Student: The target is shikimate kinase from Micrococcales, possibly just one domain of it: MTRDGRASIILIGPMAAGKSWLGRGLAQSHGYAFVDSDEYIVAHHGEIAQIFVDHGEAHFRDLEASSIEEILREDLGERSVVSLGGGAPMSERVRRLLQGHTVVFVRVDADTVRPRIMRDASRPMLQPDPMRRWQEIFDERVGTYEELADIVVDASGPRDVPELVEEIHHAVQDKKHQAESESHEVG

The starting design is a 69-residue minibinder: MDPELKELLNELIELQREFEKDPALIGSEKYFEIKFFLYYFFEFFDVGDDNIEEAIKAVRELIEYVKNS

Predicted complex (target, then binder):
């Protein structure tokens, strides 16, 4: 249903990969309209934790998929980027919604993520260890992220956010120019 | 959901609401820890895992951390 050349950038990847930082960077540097799907859910349906507590995970995943569908149906203009929660691409419904869009996997390693998750050394250690759990979830999901991705961007290590933003923007523009050239040659 | 876990999560959500009433608390590390945990809870504790006792302990310890000092 997105055949008029208004494909969005879809940012996928694990928790704490910096997807929202990059989406906001694209908005600031290149005029993209940015939507964080989790923020969209909160604005329209309330706190995600409350939704889980009141209605359970299956309900949240349905709501998440419906919210992503609503976001992608909106007229976001010529340039748009939508960041997805880490678990959203595991839904078959969500994966179908991504067809026709440009999927960017923001890859990141555990060492880079650690300071983003373990910010207060005085807090009690969560059980299970958050970094071990992050790695387990990443290992379960990375195959799906790679399968879906049109573009992979490695955000590991001391990468500058503006540099990553430029990398994403140029890679997406290269994909658009290739598709436009093929369309003009056929038609 | 396990009833004890549900009660603990509701208590943590109420603490989040208490913090949100005070502009001085919204920027605190304790508020960040509550928001982060609640936002990613089901990423950490998959439905059907044998980690329900670990989840209960984690929520209890976070509540105690937030309320103490």
């Amino acid at each position: 249903m997105t055949r008029d050349g208004r494909a969005s950038i879809i940012l996928i990847g694990p928790m704490a990969a910096g997807k929202s930082w990059l989406g906001r960077g694209l908005a600031q540097s290149h005029g993209y309209a940015f939507v964080d799907s989790d923020e969209y859910i909160v604005a329209h349906h309330g706190e995600i934790a409350q939704i889980f507590v009141d209605h359970g995970e299956a309900h949240f995943r349905d709501l998440e998929a419906s919210s992503i569908e609503e976001i992608l149906r909106e007229d976001l203009g010529e340039r748009s980027v939508v960041s997805l929660g880490g678990g959203a691409p595991m839904s078959e419904r969500v994966r179908r919604l991504l067809q026709g869009h440009t999927v960017v996997f923001v890859r990141v390693d555990a060492d880079t993520v650690r300071p983003r998750i373990m910010r207060d050394a005085s807090r009690p250690m969560l059980q299970p260890d958050p970094m071990r759990r992050w790695q387990e979830i990443f290992d379960e999901r990375v195959g799906t992220y790679e399968e879906l991705a049109d573009i992979v961007v490695d955000a590991s290590g001391p990468r500058d956010v503006p540099e990553l933003v430029e990398e994403i923007h140029h890679a997406v523009q290269d994909k658009k120019h290739q598709a436009e050239s093929e369309s003009h040659e056929v038609g | 959901m396990d009833p004890e876990l549900k009660e603990l999560l509701n208590e943590l959500i109420e603490l989040q609401r208490e913090f949100e009433k005070d502009p001085a608390l919204i920027g605190s590390e304790k508020y960040f820890e509550i928001k982060f945990f609640l936002y990613y809870f089901f990423e950490f504790f998959d439905v059907g895992d044998d980690n329900i006792e670990e989840a209960i302990k984690a929520v209890r310890e976070l509540i105690e951390y937030v309320k103490n000092s």

Where does it sit?

Tutor: Binder helix 1 lies against target A49, Q50 and V53. Helix 2 meets target M15, F52, I117 and several arginines, and helices 2 and 3 both touch the target loop from R119 to P128. All structures and binding changes here come from computation, with nothing measured at the bench.

Student: What does A58N do, in binder helix 3?

Tutor: Computed binding goes up. The alanine only grazes target L126 and Q127, whereas asparagine packs against L126 and hydrogen-bonds to the Q127 backbone. A short amide plausibly suits a loop with exposed backbone groups. Binder Y40 also trades target M15 for L126 and the P128 backbone, and binder R17 gains a hydrogen bond to target Q50, though binder Y39 loses target D38. This mutant becomes the parent sequence.

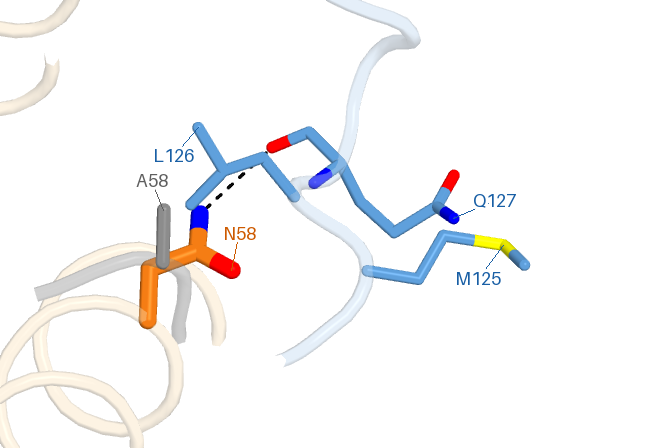
Binder A58N beside target M125, L126 and Q127, with the old side chain gray, the new one orange and target residues blue. The close-ups each come from a single predicted structure, whose polar contacts are dashed; a bond that most other predictions lack is treated as absent in the text.

Student: What about Y40F, in helix 2?

Tutor: Predicted binding is about the same. Tyrosine rests on target L126, P130 and R133 and hydrogen-bonds to the P128 backbone. Phenylalanine, lacking the hydroxyl, settles against target M15 and I117 instead. The new hydrophobic packing may offset what is lost. The parent keeps Y40.

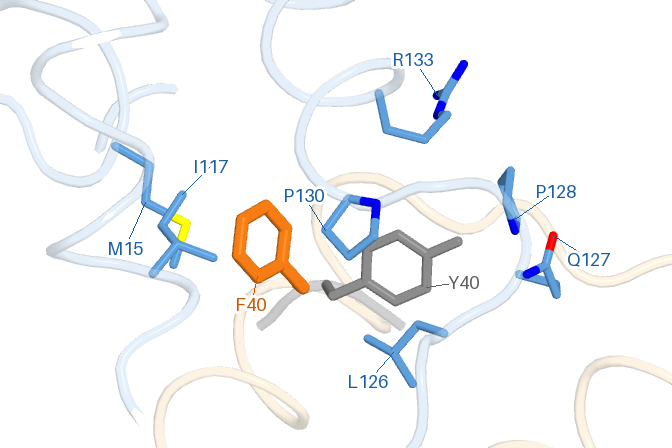
Binder Y40F among target M15, I117, L126, P128, P130 and R133.

Student: And E54T, in helix 3?

Tutor: Computed binding hardly moves. Glutamate and the shorter, neutral threonine both lean on target Q127, so this contact seems to need neither length nor charge. E54 stays.

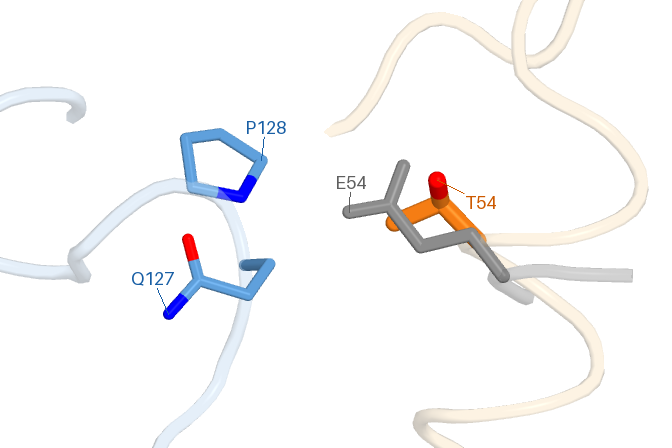
Binder E54T with target Q127 and P128.

Student: How does E54Q compare with the parent?

Tutor: It is computed to be neutral. Glutamine keeps the shape of glutamate, drops the charge and still touches target Q127. The position looks tolerant, and the parent is unchanged.

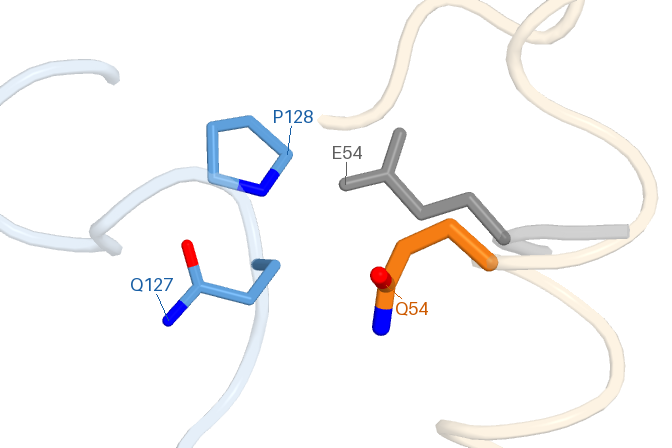
Binder E54Q next to target Q127 and P128.

Student: What happens with Y65F, further along helix 3?

Tutor: Predicted binding holds level. The hydrogen bond to target D120 disappears with the hydroxyl, but the ring still lies against target R123 and P124. That suggests the bond is dispensable. The parent retains tyrosine.

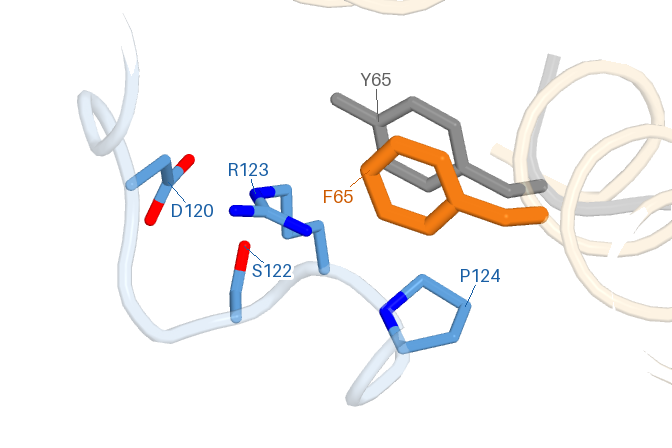
Binder Y65F with target D120, S122, R123 and P124.

Student: What does I13T do in helix 1?

Tutor: Computed binding goes down sharply. Isoleucine packs against target A49 and Q50. Threonine keeps Q50 and even hydrogen-bonds to it, but loses A49, while binder F42 loses target V53. The new bond apparently cannot replace nonpolar cover over this helix, so I13 stays.

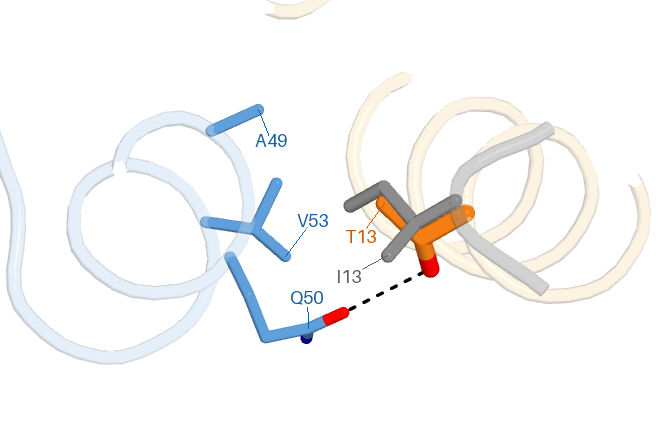
Binder I13T facing target A49, Q50 and V53.

Student: And E43D, in helix 2?

Tutor: Predicted binding is weaker. Both acids form salt bridges with target R61 and R141, but in the mutant binder Y40 loses target L126 and P128, and binder F45 also loses P128. Aspartate is one carbon shorter, so reaching the arginines may pull the helix away from its other contacts. Glutamate is kept.

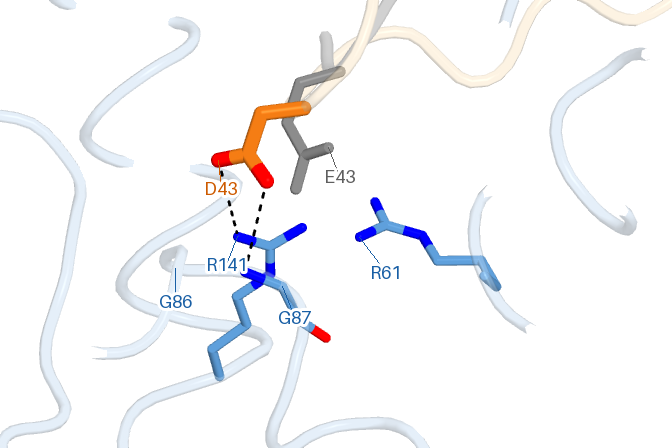
Binder E43D with target R61, G86, G87 and R141.

Student: How does Y65Q fare?

Tutor: It is computed to be unfavorable. Glutamine finds no lasting partner, giving up tyrosine's contacts with target D120, R123 and P124. Binder Q16 also loses its hydrogen bond to target E47, and binder D46 comes near the like-charged target E57. Since phenylalanine is tolerated, the missing ring is the likelier cause than the missing hydroxyl. The parent stands.

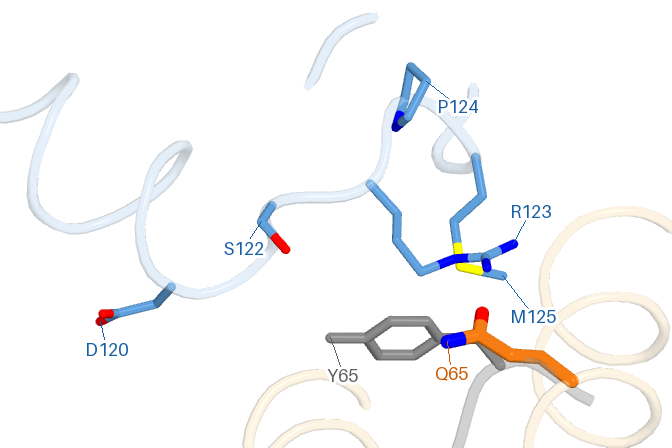
Binder Y65Q near target D120, R123, P124 and M125.

Student: What about L62Y, also in helix 3?

Tutor: There is no real change in computed binding. Leucine just brushes target P124, while tyrosine packs against R123, P124 and L126. Binder Y65 adds packing on target D120, and binder Y40 loses target R133. Touching more of the target brings no predicted gain here, so L62 remains.

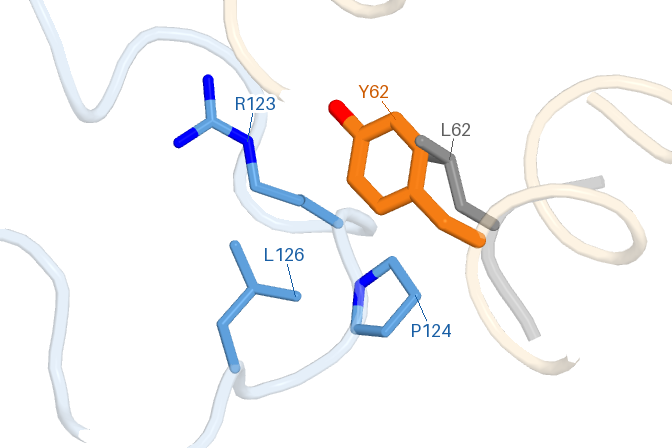
Binder L62Y against target R123, P124 and L126.

Student: What is the effect of F36D, in helix 2?

Tutor: Computed binding goes down. Phenylalanine nestles among target M15, I117, R123 and P130, a largely nonpolar patch, and aspartate holds on to none of them. A small charged group is costly to bury and probably cannot fill that space. The salt bridge from binder E29 to target R119 goes too. F36 stays.

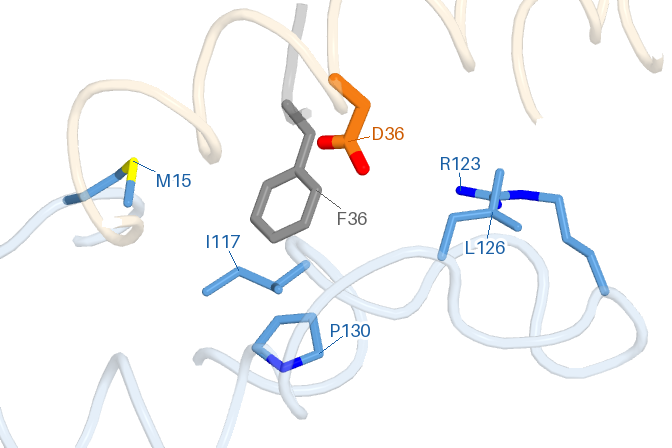
Binder F36D amid target M15, I117, R123, L126 and P130.

Student: And Y65R?

Tutor: This mutant has weaker predicted binding. Arginine still touches target P124 but loses R123 and forms no salt bridge with D120. Binder Y40 also slips from the target loop toward M15. A flexible, charged chain seems a poor stand-in for an aromatic ring, and the parent keeps Y65.

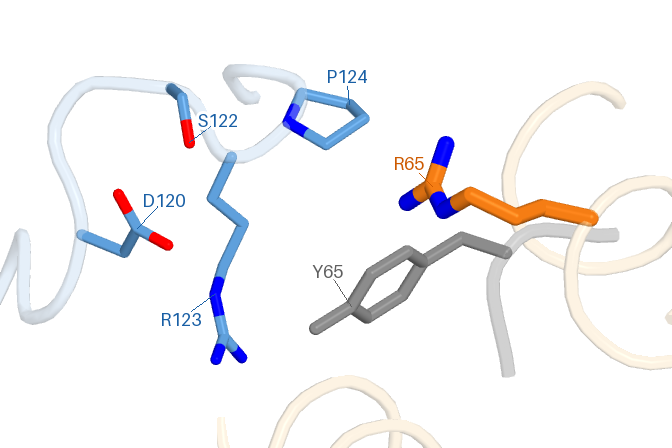
Binder Y65R beside target D120, S122, R123 and P124.

Student: What does F36K do?

Tutor: The substitution is computed to be unfavorable. Lysine leaves phenylalanine's patch and lies against target M125 and R119, whose positive charge it shares. The binder shifts on the target, losing the salt bridge from binder E33 to target R123 and the packing of binder F37 on target L126. With either charge disfavored, position 36 appears to need hydrophobic bulk. The parent is retained.

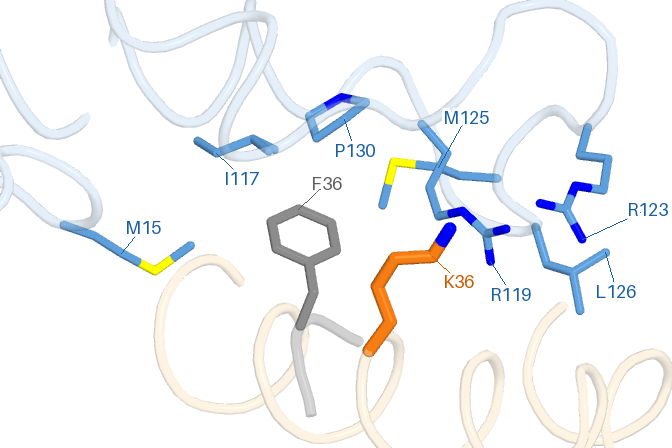
Binder F36K with target M15, I117, R119, R123 and M125.

Student: How about N58L?

Tutor: Predicted binding is weaker. Leucine cannot make asparagine's hydrogen bond to the target Q127 backbone, and it makes no consistent contact of its own. Binder F37 and Y40 both lose target L126 as well. Alanine and leucine both trail asparagine, which points to the amide rather than size alone. N58 stays.

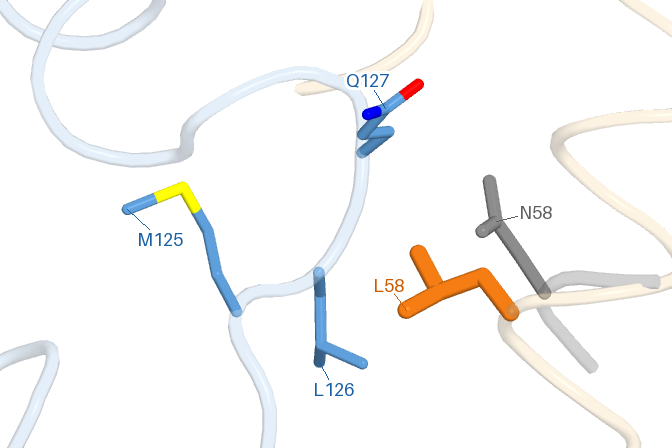
Binder N58L near target M125, L126 and Q127.

Student: What happens with L62K?

Tutor: Computed binding goes down. In place of leucine's light touch on target P124, lysine brings a positive charge close to target R123, and binder E61 and Y65 both lose P124. Bulky tyrosine is tolerated here, so repulsion is a better guess than crowding. The parent keeps leucine.

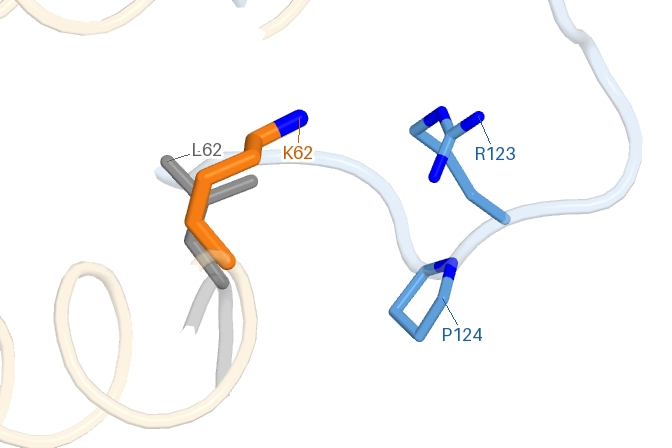
Binder L62K with target R123 and P124.

Student: And Y65A?

Tutor: Predicted binding is weaker than the parent's. A methyl group cannot reach tyrosine's partners, target D120, R123 and P124. Binder E61 loses target P124, and binder Y40 loses target L126 and P128. Of the replacements at 65, only phenylalanine matches tyrosine, suggesting that a ring steadies this loop. Y65 remains.

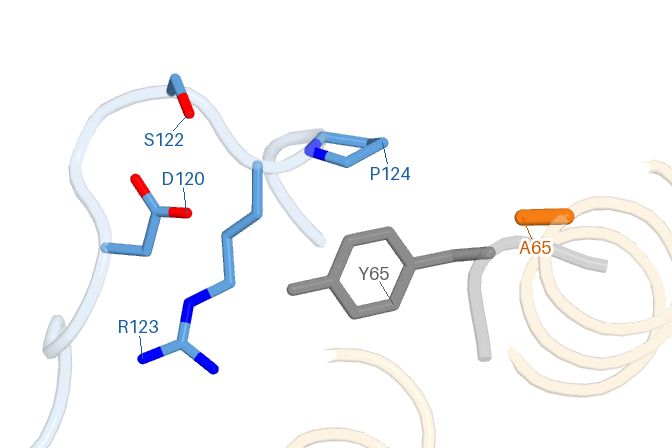
Binder Y65A across from target D120, S122, R123 and P124.

Student: What does I13Y do?

Tutor: Predicted binding is much weaker. Tyrosine packs against target E47 and Q50 and hydrogen-bonds to the Q50 backbone, but gives up isoleucine's contact with A49. Binder R17 also loses its bond to target Q50. The ring may be too large to sit over A49. As with threonine, a hydrogen bond is gained and A49 is lost, and the parent keeps I13.

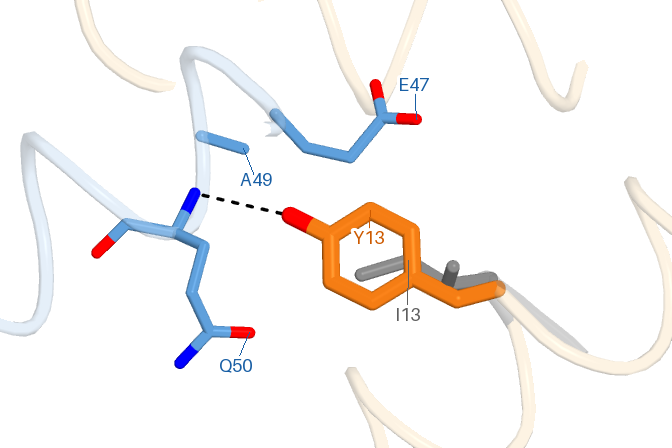
Binder I13Y with target E47, A49 and Q50, the old binder overlaid on the new pose.

Student: What about L62M?

Tutor: Computed binding goes up. Methionine, like leucine, only skims target P124, so its own contacts do not explain the gain. Elsewhere, binder E33 and Y40 gain hydrogen bonds to the backbones of target D120 and Q127, respectively, while Y40 loses target R133 and binder N58 loses target L126. A flexible, uncharged chain might let its neighbors settle against the loop. This mutant, which also carries A58N, is now the parent sequence.

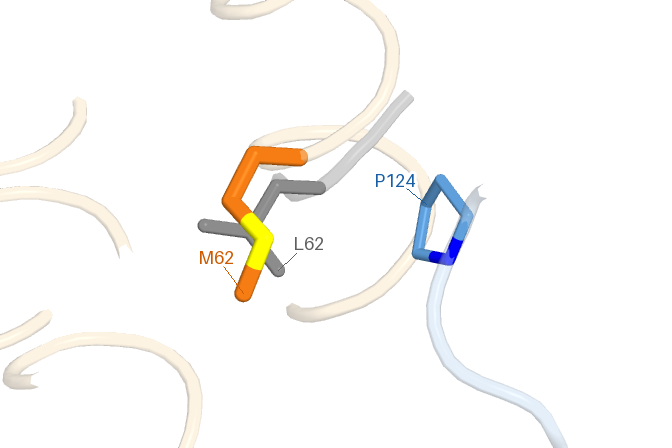
Binder L62M beside target P124.

Student: And I13L?

Tutor: It is computed to be favorable. Leucine packs against target A49 and Q50 just as isoleucine does, and the only new contact puts binder E29 near the like-charged target D120, so the contacts leave the improvement unexplained. Leucine has the same size and nonpolar character but branches farther from the backbone, which may suit the helix or the fit. The substitution joins the parent sequence.

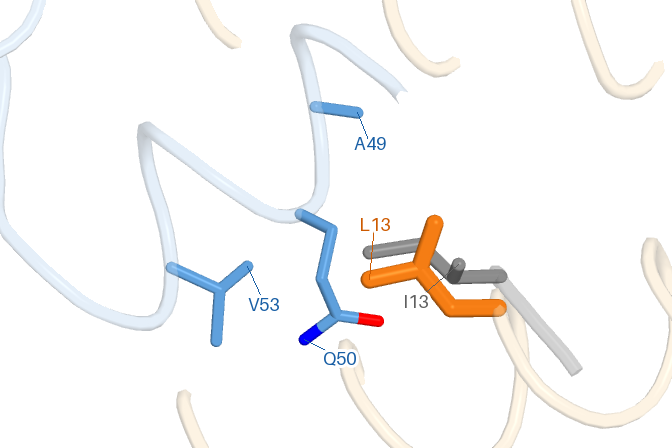
Binder I13L against target A49, Q50 and V53.

Student: Which design comes out best overall?

Tutor: The one carrying I13L/A58N/L62M, with far stronger predicted binding than the starting design and a confidently modelled interface: MDPELKELLNELLELQREFEKDPALIGSEKYFEIKFFLYYFFEFFDVGDDNIEEAIKNVREMIEYVKNS

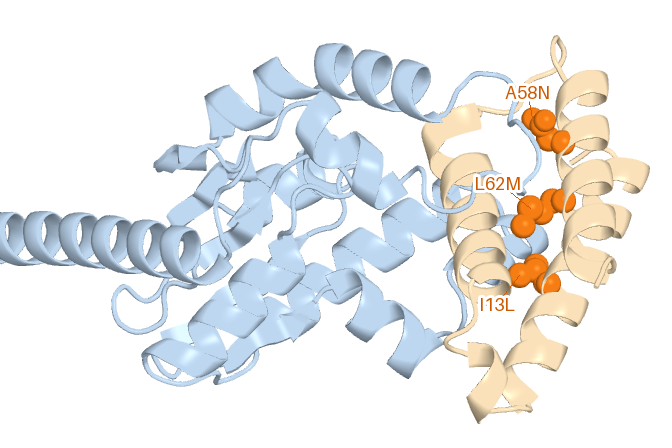
The final complex, with the target pale blue, the binder pale orange and the side chains changed from the start as orange spheres.

Student: So what does this target want from a binder?

Tutor: The predictions favor a medium-sized aliphatic side chain at binder position 13, preferably leucine, covering target A49 and Q50. They favor phenylalanine at 36 against target M15 and I117, and glutamate at 43, long enough to reach target R61 and R141 comfortably. Along the target loop, they favor asparagine at 58 for the Q127 backbone, methionine at 62, and an aromatic ring at 65 over R123 and P124. Binder position 40 accepts tyrosine or phenylalanine, and 54 accepts the polar alternatives tried. Binder F42 and F44 also pack extensively, but are never varied.

The predictions argue most strongly against threonine or tyrosine at 13. They also disfavor either charge at 36, a shorter acid at 43, giving up the amide at 58, lysine at 62 beside target R123, and losing the ring at 65.